The target is a PH domain-containing protein from Halocatena, and the sequence shown may be just one of its domains.

Target sequence: MLIWSREINADDIDVWIAALRSEDEESWEVELEPIVRTTLLAMAASDATYTGKDLYRVFHSPVRRRQFISDERDESTVSGRSMIELSMVDESTYSRLASRVLSCFRSSTGHTPSSSHRGGRAS

The starting binder is a 117-residue nanobody: QVQLVESGGGLVQPGGSLRLSCAASRSISDTYIIGWYRQAPGKERESVASHIGNVLIVYADSVKGRFTISRDNAKNTVYLQMNSLKPEDTAVYYCTTGSEKEPRVSWGQGTQVTVSS

Structure prediction before any mutation:
Amino acid sequence: MLIWSREINADDIDVWIAALRSEDEESWEVELEPIVRTTLLAMAASDATYTGKDLYRVFHSPVRRRQFISDERDESTVSGRSMIELSMVDESTYSRLASRVLSCFRSSTGHTPSSSHRGGRAS
Amino acid sequence: QVQLVESGGGLVQPGGSLRLSCAASRSISDTYIIGWYRQAPGKERESVASHIGNVLIVYADSVKGRFTISRDNAKNTVYLQMNSLKPEDTAVYYCTTGSEKEPRVSWGQGTQVTVSS
């Protein structure tokens, strides 16, 4: 389960993608994966520290996304070169991704279920 | 290191077509990003068309509906079919590739496309 403050690094990229896909696997479009992967690669390769909150902000806000692309683009690196391509993705696609990221974190911030911890007894 | 050689550029009239080729020195089947950039006189390089993660194809708004990126993995070659060419498409066109496992992208030397009436 991913949390809002979790740092994004290269070792976790497949974990992030799997978590986002599993939120609603039936509506997952294959084209979403390279968008998420490209964003995560750039975040993981940056000198800046990025978290799940930043992933949401980049997908949700065109202004924050343009700034992120400007900050992380580098035509000489795979991660930086790939960021330029994200500017060509439709806003409706980013809106769907932002909603999916938010849903993933909402499940981690909900109340504890009322029945499971009282007895301490399994089964 | 992957070496990339572009070809197929030239002088063409507005409304014409060209097909650019980019021959790679190694297999391109494992690449994460394959794309075409261009640099017009007095302008910065810009992305034109890219194939990302084997499933996502994106185009600059200025070329949508006119340009088509494709590839032939058996020939280690990437293509850019350019139709309905305009003077604004005049630029040096570069092929690029990159892999998740490599920190740097590979670039070709470029091929000149000139669209002039």

The site is largely helical and lies mainly along target residues Val30 to Leu41 and Glu75 to Thr93. Numbering runs sequentially along each chain, without an antibody scheme. Every verdict on binding comes from a computed assessment of a predicted structure, not from measurement.

Problem: Binder Ser99, in CDR3, only grazes target Val78. Is any binding penalty predicted from phenylalanine in its place?

Solution: None; a bonus is predicted, and this candidate becomes the running best. The ring also just grazes Val78, so the contacts do not explain the gain.

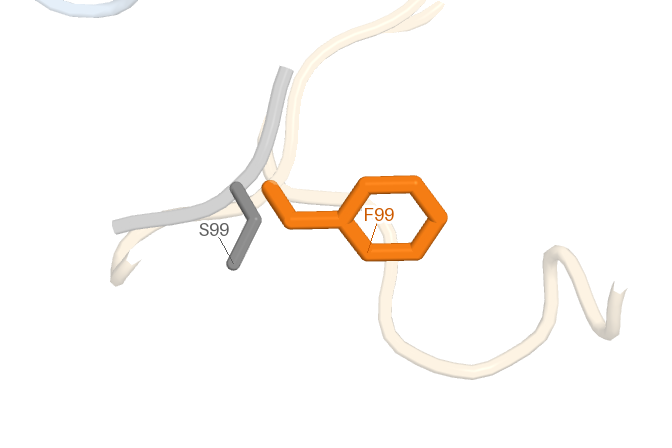
Phenylalanine (orange) in place of binder Ser99 (gray), with no target residue (blue in close-ups) near enough to draw. The close-ups each come from a single predicted structure, whose polar contacts are dashed; the text follows the consensus of the predictions, so the two can differ.

Problem: A candidate has arginine in place of Gly35, tyrosine in place of Leu56 and glutamate in place of Arg104. Gly35 skims target Arg81, Leu56 rests on target Glu31, Pro34 and Ile35, and Arg104 skims target residues 76 to 78. Summarise the predicted binding consequence.

Solution: Greatly reduced predicted binding. Binder Tyr56 adds target Val89, while Glu104 stays peripheral. Binder Arg35 forms a salt bridge with target Glu85 but presses against target Arg81. Repulsion between the arginines may contribute, though no mutation is isolated.

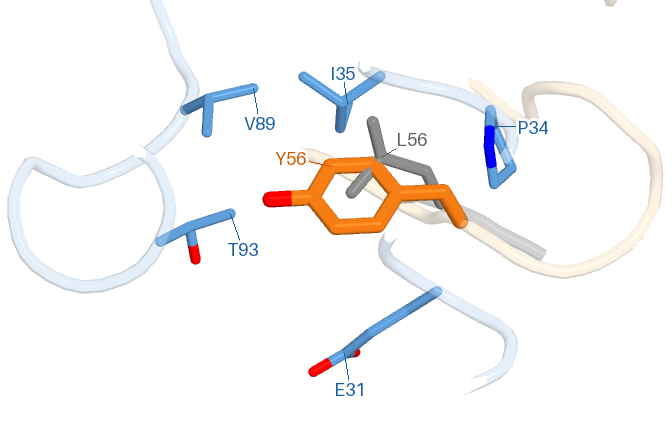
Tyrosine in place of binder Leu56, with target Glu31, Pro34, Ile35, Val89 and Thr93.

Problem: In CDR2, Val55 lies against target Val30 and Pro34, and Leu56 against target Glu31, Pro34 and Ile35. Would threonine in place of Val55 with tyrosine in place of Leu56 likely compromise the binder's hold?

Solution: Unlikely; the hold is predicted to tighten, and both mutations are carried forward. Thr55 makes little contact, while Tyr56 meets target Leu32, Ile35 and Val89 and hydrogen-bonds to target Thr93. A hydroxyl-tipped ring plausibly suits this greasy patch with its polar edge, although either mutation could contribute.

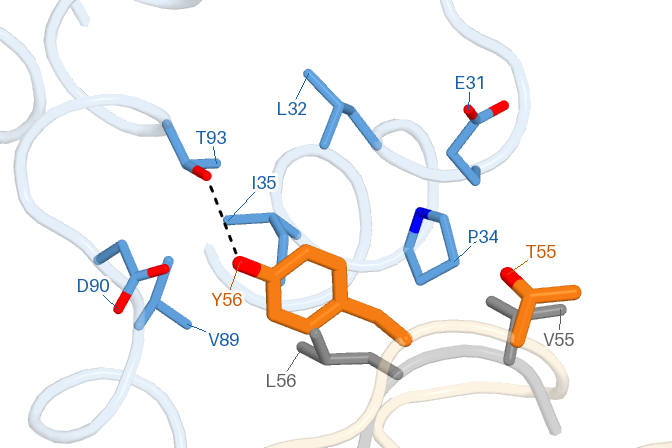
Tyrosine in place of binder Leu56 and threonine in place of Val55, with target Leu32, Ile35, Val89 and Thr93.

Problem: Binder Ile52, in CDR2, sits against target Pro34 and Glu85. Is any binding penalty expected from phenylalanine in its place?

Solution: Yes, a large predicted penalty. The ring adds target Ile35 and Leu86 to those contacts, but its bulk may fit poorly in these surroundings.

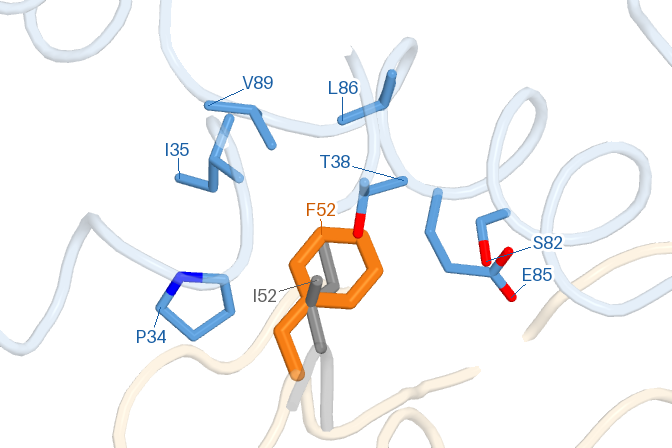
Phenylalanine in place of binder Ile52, with target Pro34, Ile35, Glu85 and Leu86.

Problem: Summarise the predicted consequence of leucine in place of that same Ile52, beside target Pro34 and Glu85.

Solution: Reduced predicted binding. Leucine trades target Glu85 for Ile35, and binder Tyr56 loses its hydrogen bond to target Thr93. The different branching may shift how CDR2 sits.

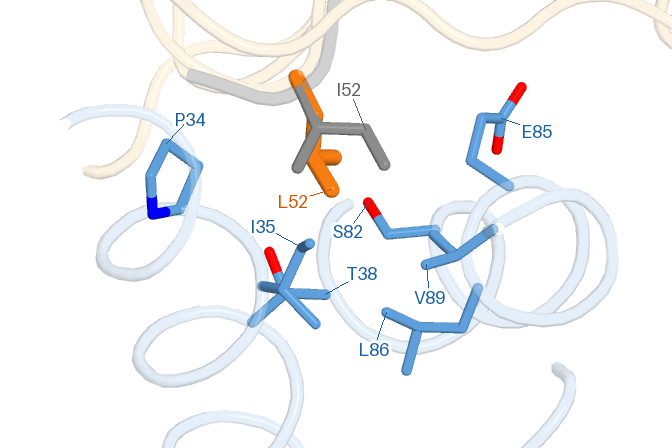
Leucine in place of binder Ile52, with target Pro34, Ile35 and Glu85.

Problem: Binder Tyr56 touches target Leu32, Ile35, Val89 and Thr93. Would valine in its place likely compromise the hold?

Solution: Yes, a weaker hold is predicted. Valine meets target Glu31, Pro34 and Ile35, apparently too short to reach Val89 and lacking a hydroxyl for Thr93.

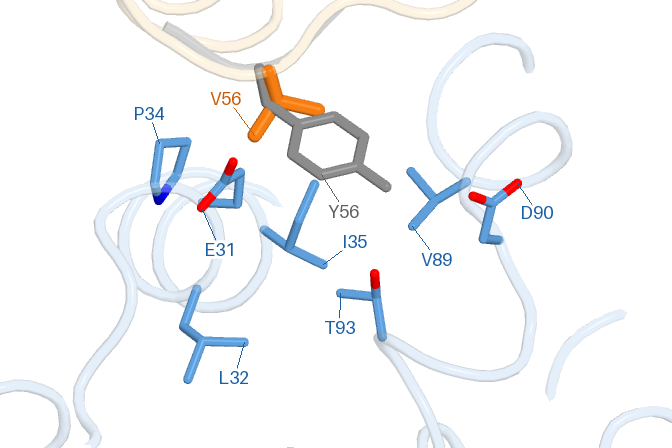
Valine in place of binder Tyr56, with target Glu31, Pro34, Ile35, Val89 and Thr93.

Problem: Binder Val58, in CDR2, nestles against target Glu85, Met88 and Val89. In CDR3, Glu102 and Arg104 brush target Val78, and Arg104 also Ser76. Is any penalty predicted from serine in place of Val58, tyrosine in place of Glu102 and phenylalanine in place of Arg104?

Solution: Yes, a severe predicted penalty, with no reliable model of the complex. Losing valine's nonpolar contact is one possible cause, but the mutations cannot be separated.

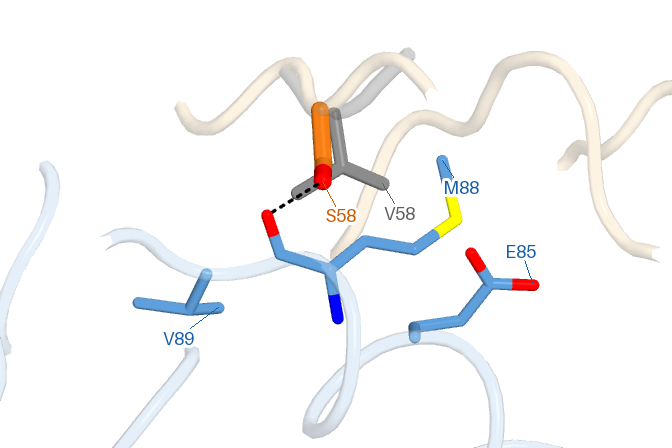
Serine in place of binder Val58, with target Glu85, Met88 and Val89.

Problem: Summarise the predicted consequence of aspartate alone in place of binder Val58, which touches target Glu85, Met88 and Val89.

Solution: Sharply reduced predicted binding, and the binder cannot be placed with confidence. A carboxylate is probably unwelcome beside acidic Glu85 and the hydrophobic Met88 and Val89.

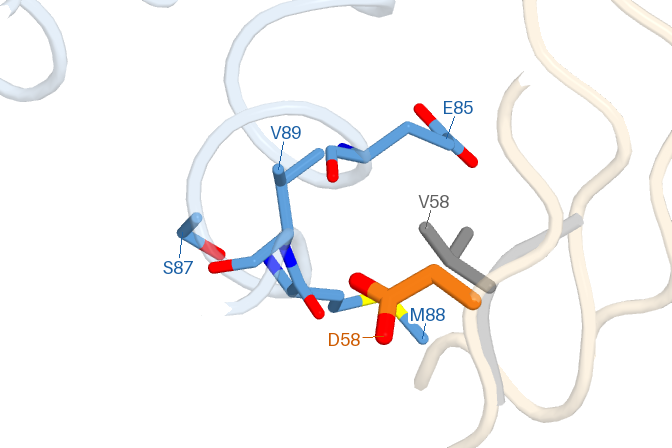
Aspartate in place of binder Val58, overlaid on the earlier pose, with target Glu85, Met88 and Val89.

Problem: Binder Tyr32, in CDR1, touches target Thr38, Leu41 and Val78 and hydrogen-bonds to the Thr38 backbone. Would leucine in its place likely compromise the hold?

Solution: Unlikely; the modelled hold tightens, and leucine joins the running best. It keeps the same neighbours without the hydrogen bond, suggesting that a compact nonpolar fit matters more here.

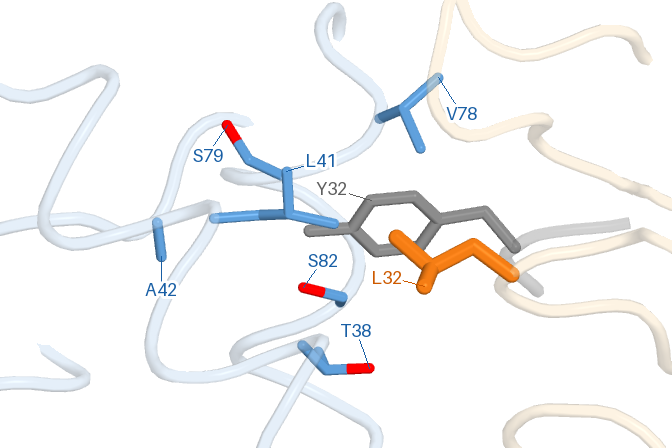
Leucine in place of binder Tyr32, with target Thr38, Leu41 and Val78.

Problem: Binder Ile33 touches target Arg81, Ser82 and Glu85, while binder Ser50 and Tyr56 hydrogen-bond to target Glu85 and Thr93 respectively. Is any penalty expected from phenylalanine in place of Ile33, glycine in place of Ser50 and arginine in place of Tyr56?

Solution: Yes, a penalty is predicted. Arg56 gains salt bridges to target Glu31 and Asp90 but approaches target Arg96. Phe33 and Gly50 both miss target Glu85, and binder Thr96 releases target Arg81. Those losses may outweigh the new bridges.

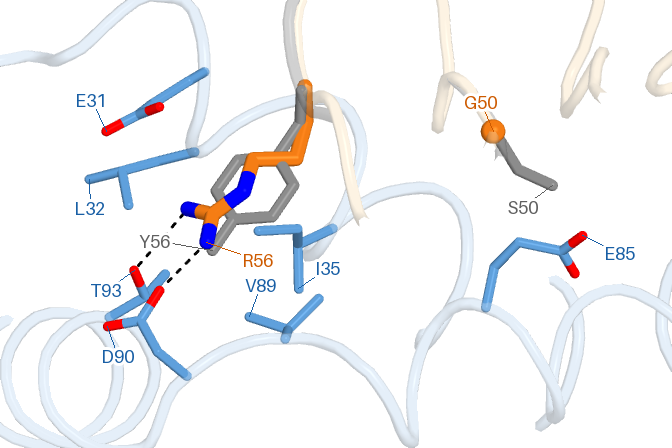
Arginine in place of binder Tyr56 and glycine in place of Ser50, with target Glu31, Glu85, Asp90 and Thr93.

Problem: Binder Thr55 skims target Glu31 and Pro34, and binder Glu100 pairs with target Arg37 while touching Leu41. Summarise the predicted consequence of histidine in place of Thr55 with aspartate in place of Glu100.

Solution: Essentially unaltered predicted binding, so neither is kept. His55 leans on target Glu31, and Asp100 preserves the salt bridge, which may explain the tolerance.

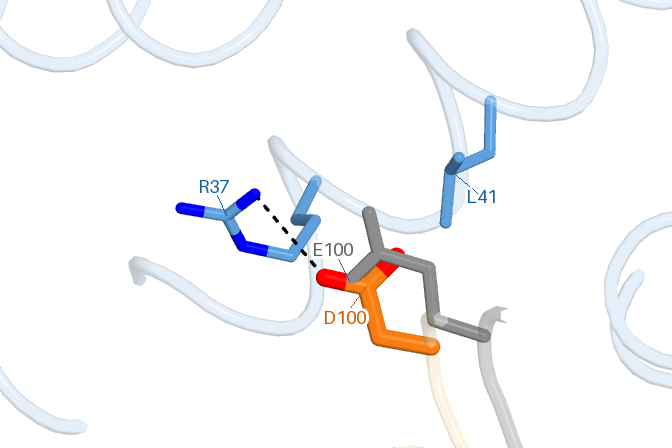
Aspartate in place of binder Glu100, with target Arg37 and Leu41.

Problem: Binder Ile52 still touches target Pro34 and Glu85. Would phenylalanine in its place likely compromise the hold of the present running best?

Solution: Unlikely; the predicted hold stays about the same, and the mutation is not adopted. The ring now lies among target Ile35, Thr38, Glu85, Leu86 and Val89. Only binder position 32 differs from the earlier attempt, so the smaller leucine there may leave room near target Thr38.

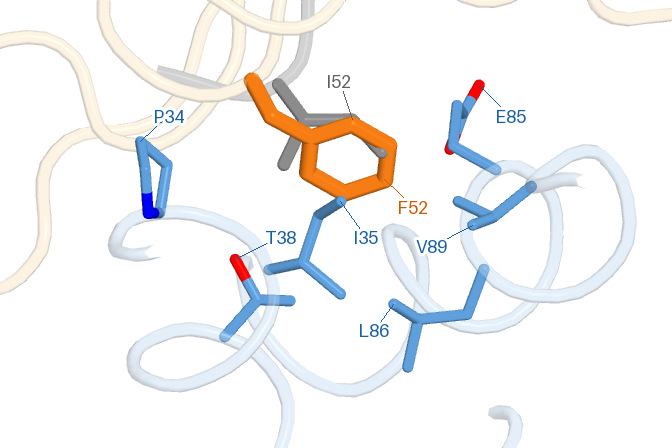
Phenylalanine in place of binder Ile52, with target Ile35, Thr38, Glu85, Leu86 and Val89.

Problem: Binder Glu102 hardly reaches target Val78. Is any binding penalty predicted from aspartate in its place?

Solution: None is predicted, and no bonus either, so the running best stands. Aspartate keeps the charge and the marginal contact, which probably accounts for this.

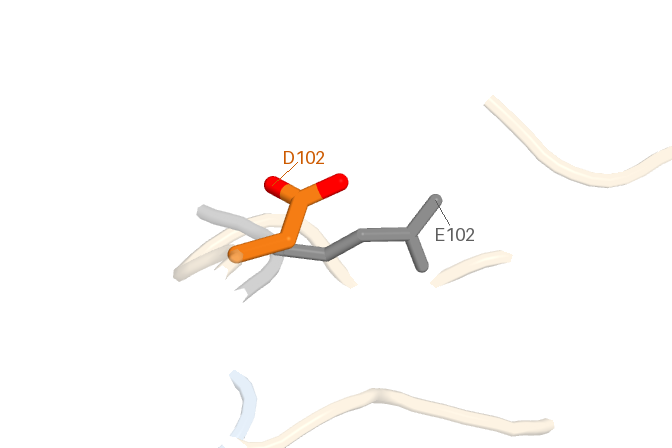
Aspartate in place of binder Glu102, with no target residue near enough to draw.

Problem: Binder Ser50, Tyr56 and Thr96 hydrogen-bond to target Glu85, Thr93 and Arg81 respectively. Summarise the predicted consequence of lysine in place of Ser50, leucine in place of Tyr56 and serine in place of Thr96.

Solution: Greatly reduced predicted binding, with no trustworthy bound arrangement. Lysine may be too long for serine's space, and leucine lacks the hydroxyl, but the blame cannot be apportioned.

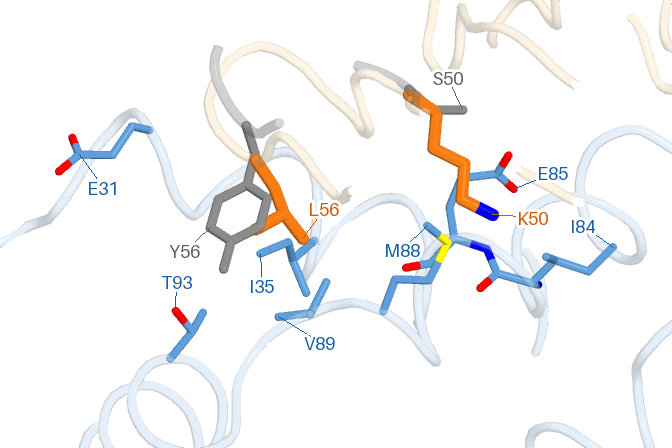
Leucine in place of binder Tyr56 and lysine in place of Ser50, overlaid on the earlier pose, with target Ile35, Glu85 and Thr93.

Problem: Binder Ser50 hydrogen-bonds to target Glu85, and binder Tyr59 brushes target Met88. Would threonine in place of Ser50 with glutamine in place of Tyr59 likely compromise the hold?

Solution: Unlikely; the computed hold is about the same, and neither is retained. Threonine keeps the hydrogen bond and glutamine stays at the margin, so little seems disturbed.

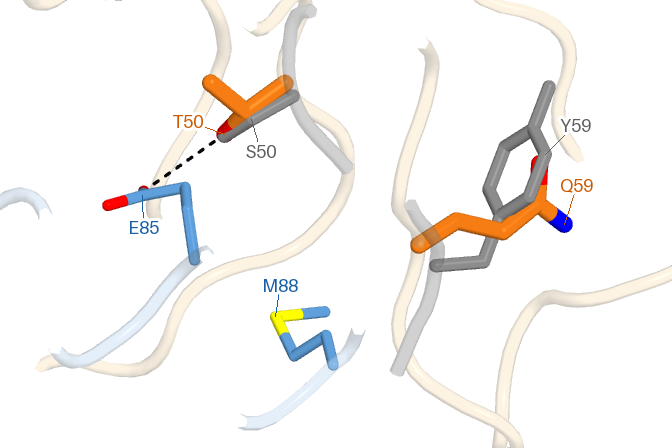
Threonine in place of binder Ser50 and glutamine in place of Tyr59, with target Glu85 and Met88.

Problem: Binder Ile52 meets target Pro34 and Glu85, while binder Phe99 and Glu102 graze target Val78. Is any penalty expected from phenylalanine in place of Ile52, tyrosine in place of Phe99 and aspartate in place of Glu102?

Solution: None; the prediction is a bonus, and all three enter the running best. Phe52 spans target Ile35, Thr38, Glu85, Leu86 and Val89, while the other two remain marginal. Phe52 and Asp102 are each neutral alone on this background, so the gain may come from Tyr99 or from the combination. The contacts do not settle which.

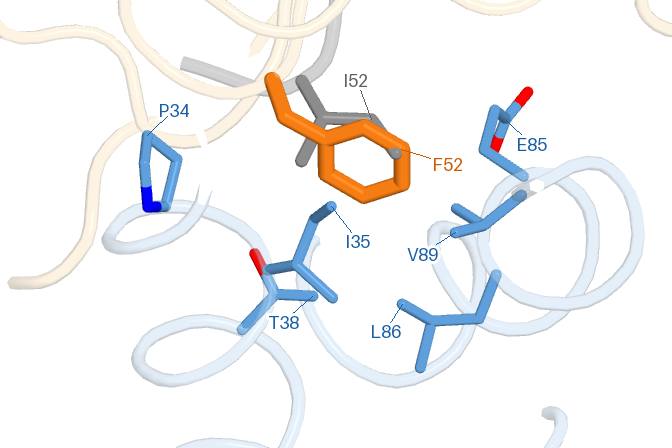
Phenylalanine in place of binder Ile52, with target Ile35, Thr38, Glu85, Leu86 and Val89.

Problem: Binder Gly53 skims target Pro34, binder Tyr99 skims target Val78, and binder Glu100 engages target Arg37 and Leu41. Summarise the predicted consequence of lysine in place of Gly53, glycine in place of Tyr99 and aspartate in place of Glu100.

Solution: Much reduced predicted binding. Lys53 rests on target Pro34, but Asp100 loses the salt bridge, and binder Leu32 leaves target Leu41 and Val78. Since aspartate keeps that bridge in an earlier candidate, a looser CDR3 from glycine or displacement by lysine may be involved.

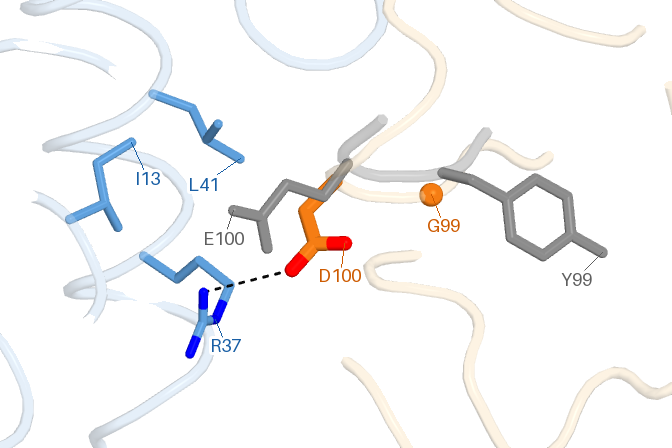
Aspartate in place of binder Glu100 and glycine in place of Tyr99, with target Ile13, Arg37 and Leu41.

The best design overall carries Leu32, Phe52, Thr55, Tyr56, Tyr99 and Asp102. It is predicted to bind far better than the start, with a confidently modelled interface.

Final sequence: QVQLVESGGGLVQPGGSLRLSCAASRSISDTLIIGWYRQAPGKERESVASHFGNTYIVYADSVKGRFTISRDNAKNTVYLQMNSLKPEDTAVYYCTTGYEKDPRVSWGQGTQVTVSS

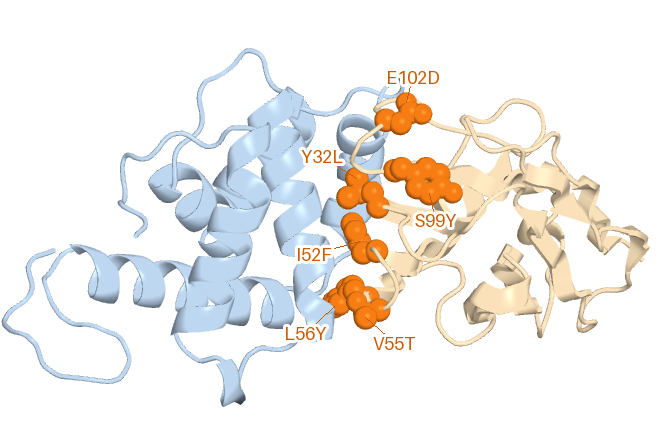
The final complex, with the target pale blue, the binder pale orange and the side chains that differ from the start as orange spheres.

Against this target, the predictions favor neutral hydrogen-bonding partners for its Arg81 and Glu85, supplied by binder Tyr37, Ser47 and Thr96, with a small serine or threonine at binder position 50. They also favor keeping an acidic residue at binder position 100 paired with target Arg37, and the backbone of binder Pro103 bonded to that of target Val78.

Elsewhere they favor nonpolar fit: binder Leu32 against target Leu41 and Val78, binder Val58 against target Met88 and Val89, and binder Tyr56 lying across target Ile35 and Val89 to hydrogen-bond with Thr93. An aromatic ring at binder position 99 is favored despite its slight contact.

In the binder, the predictions argue against aspartate at 58, valine at 56, and leucine or phenylalanine at 52 while Tyr32 remains. Long basic side chains at 35 or 50 and glycine at 99 are also suspect, though each appears only alongside other mutations.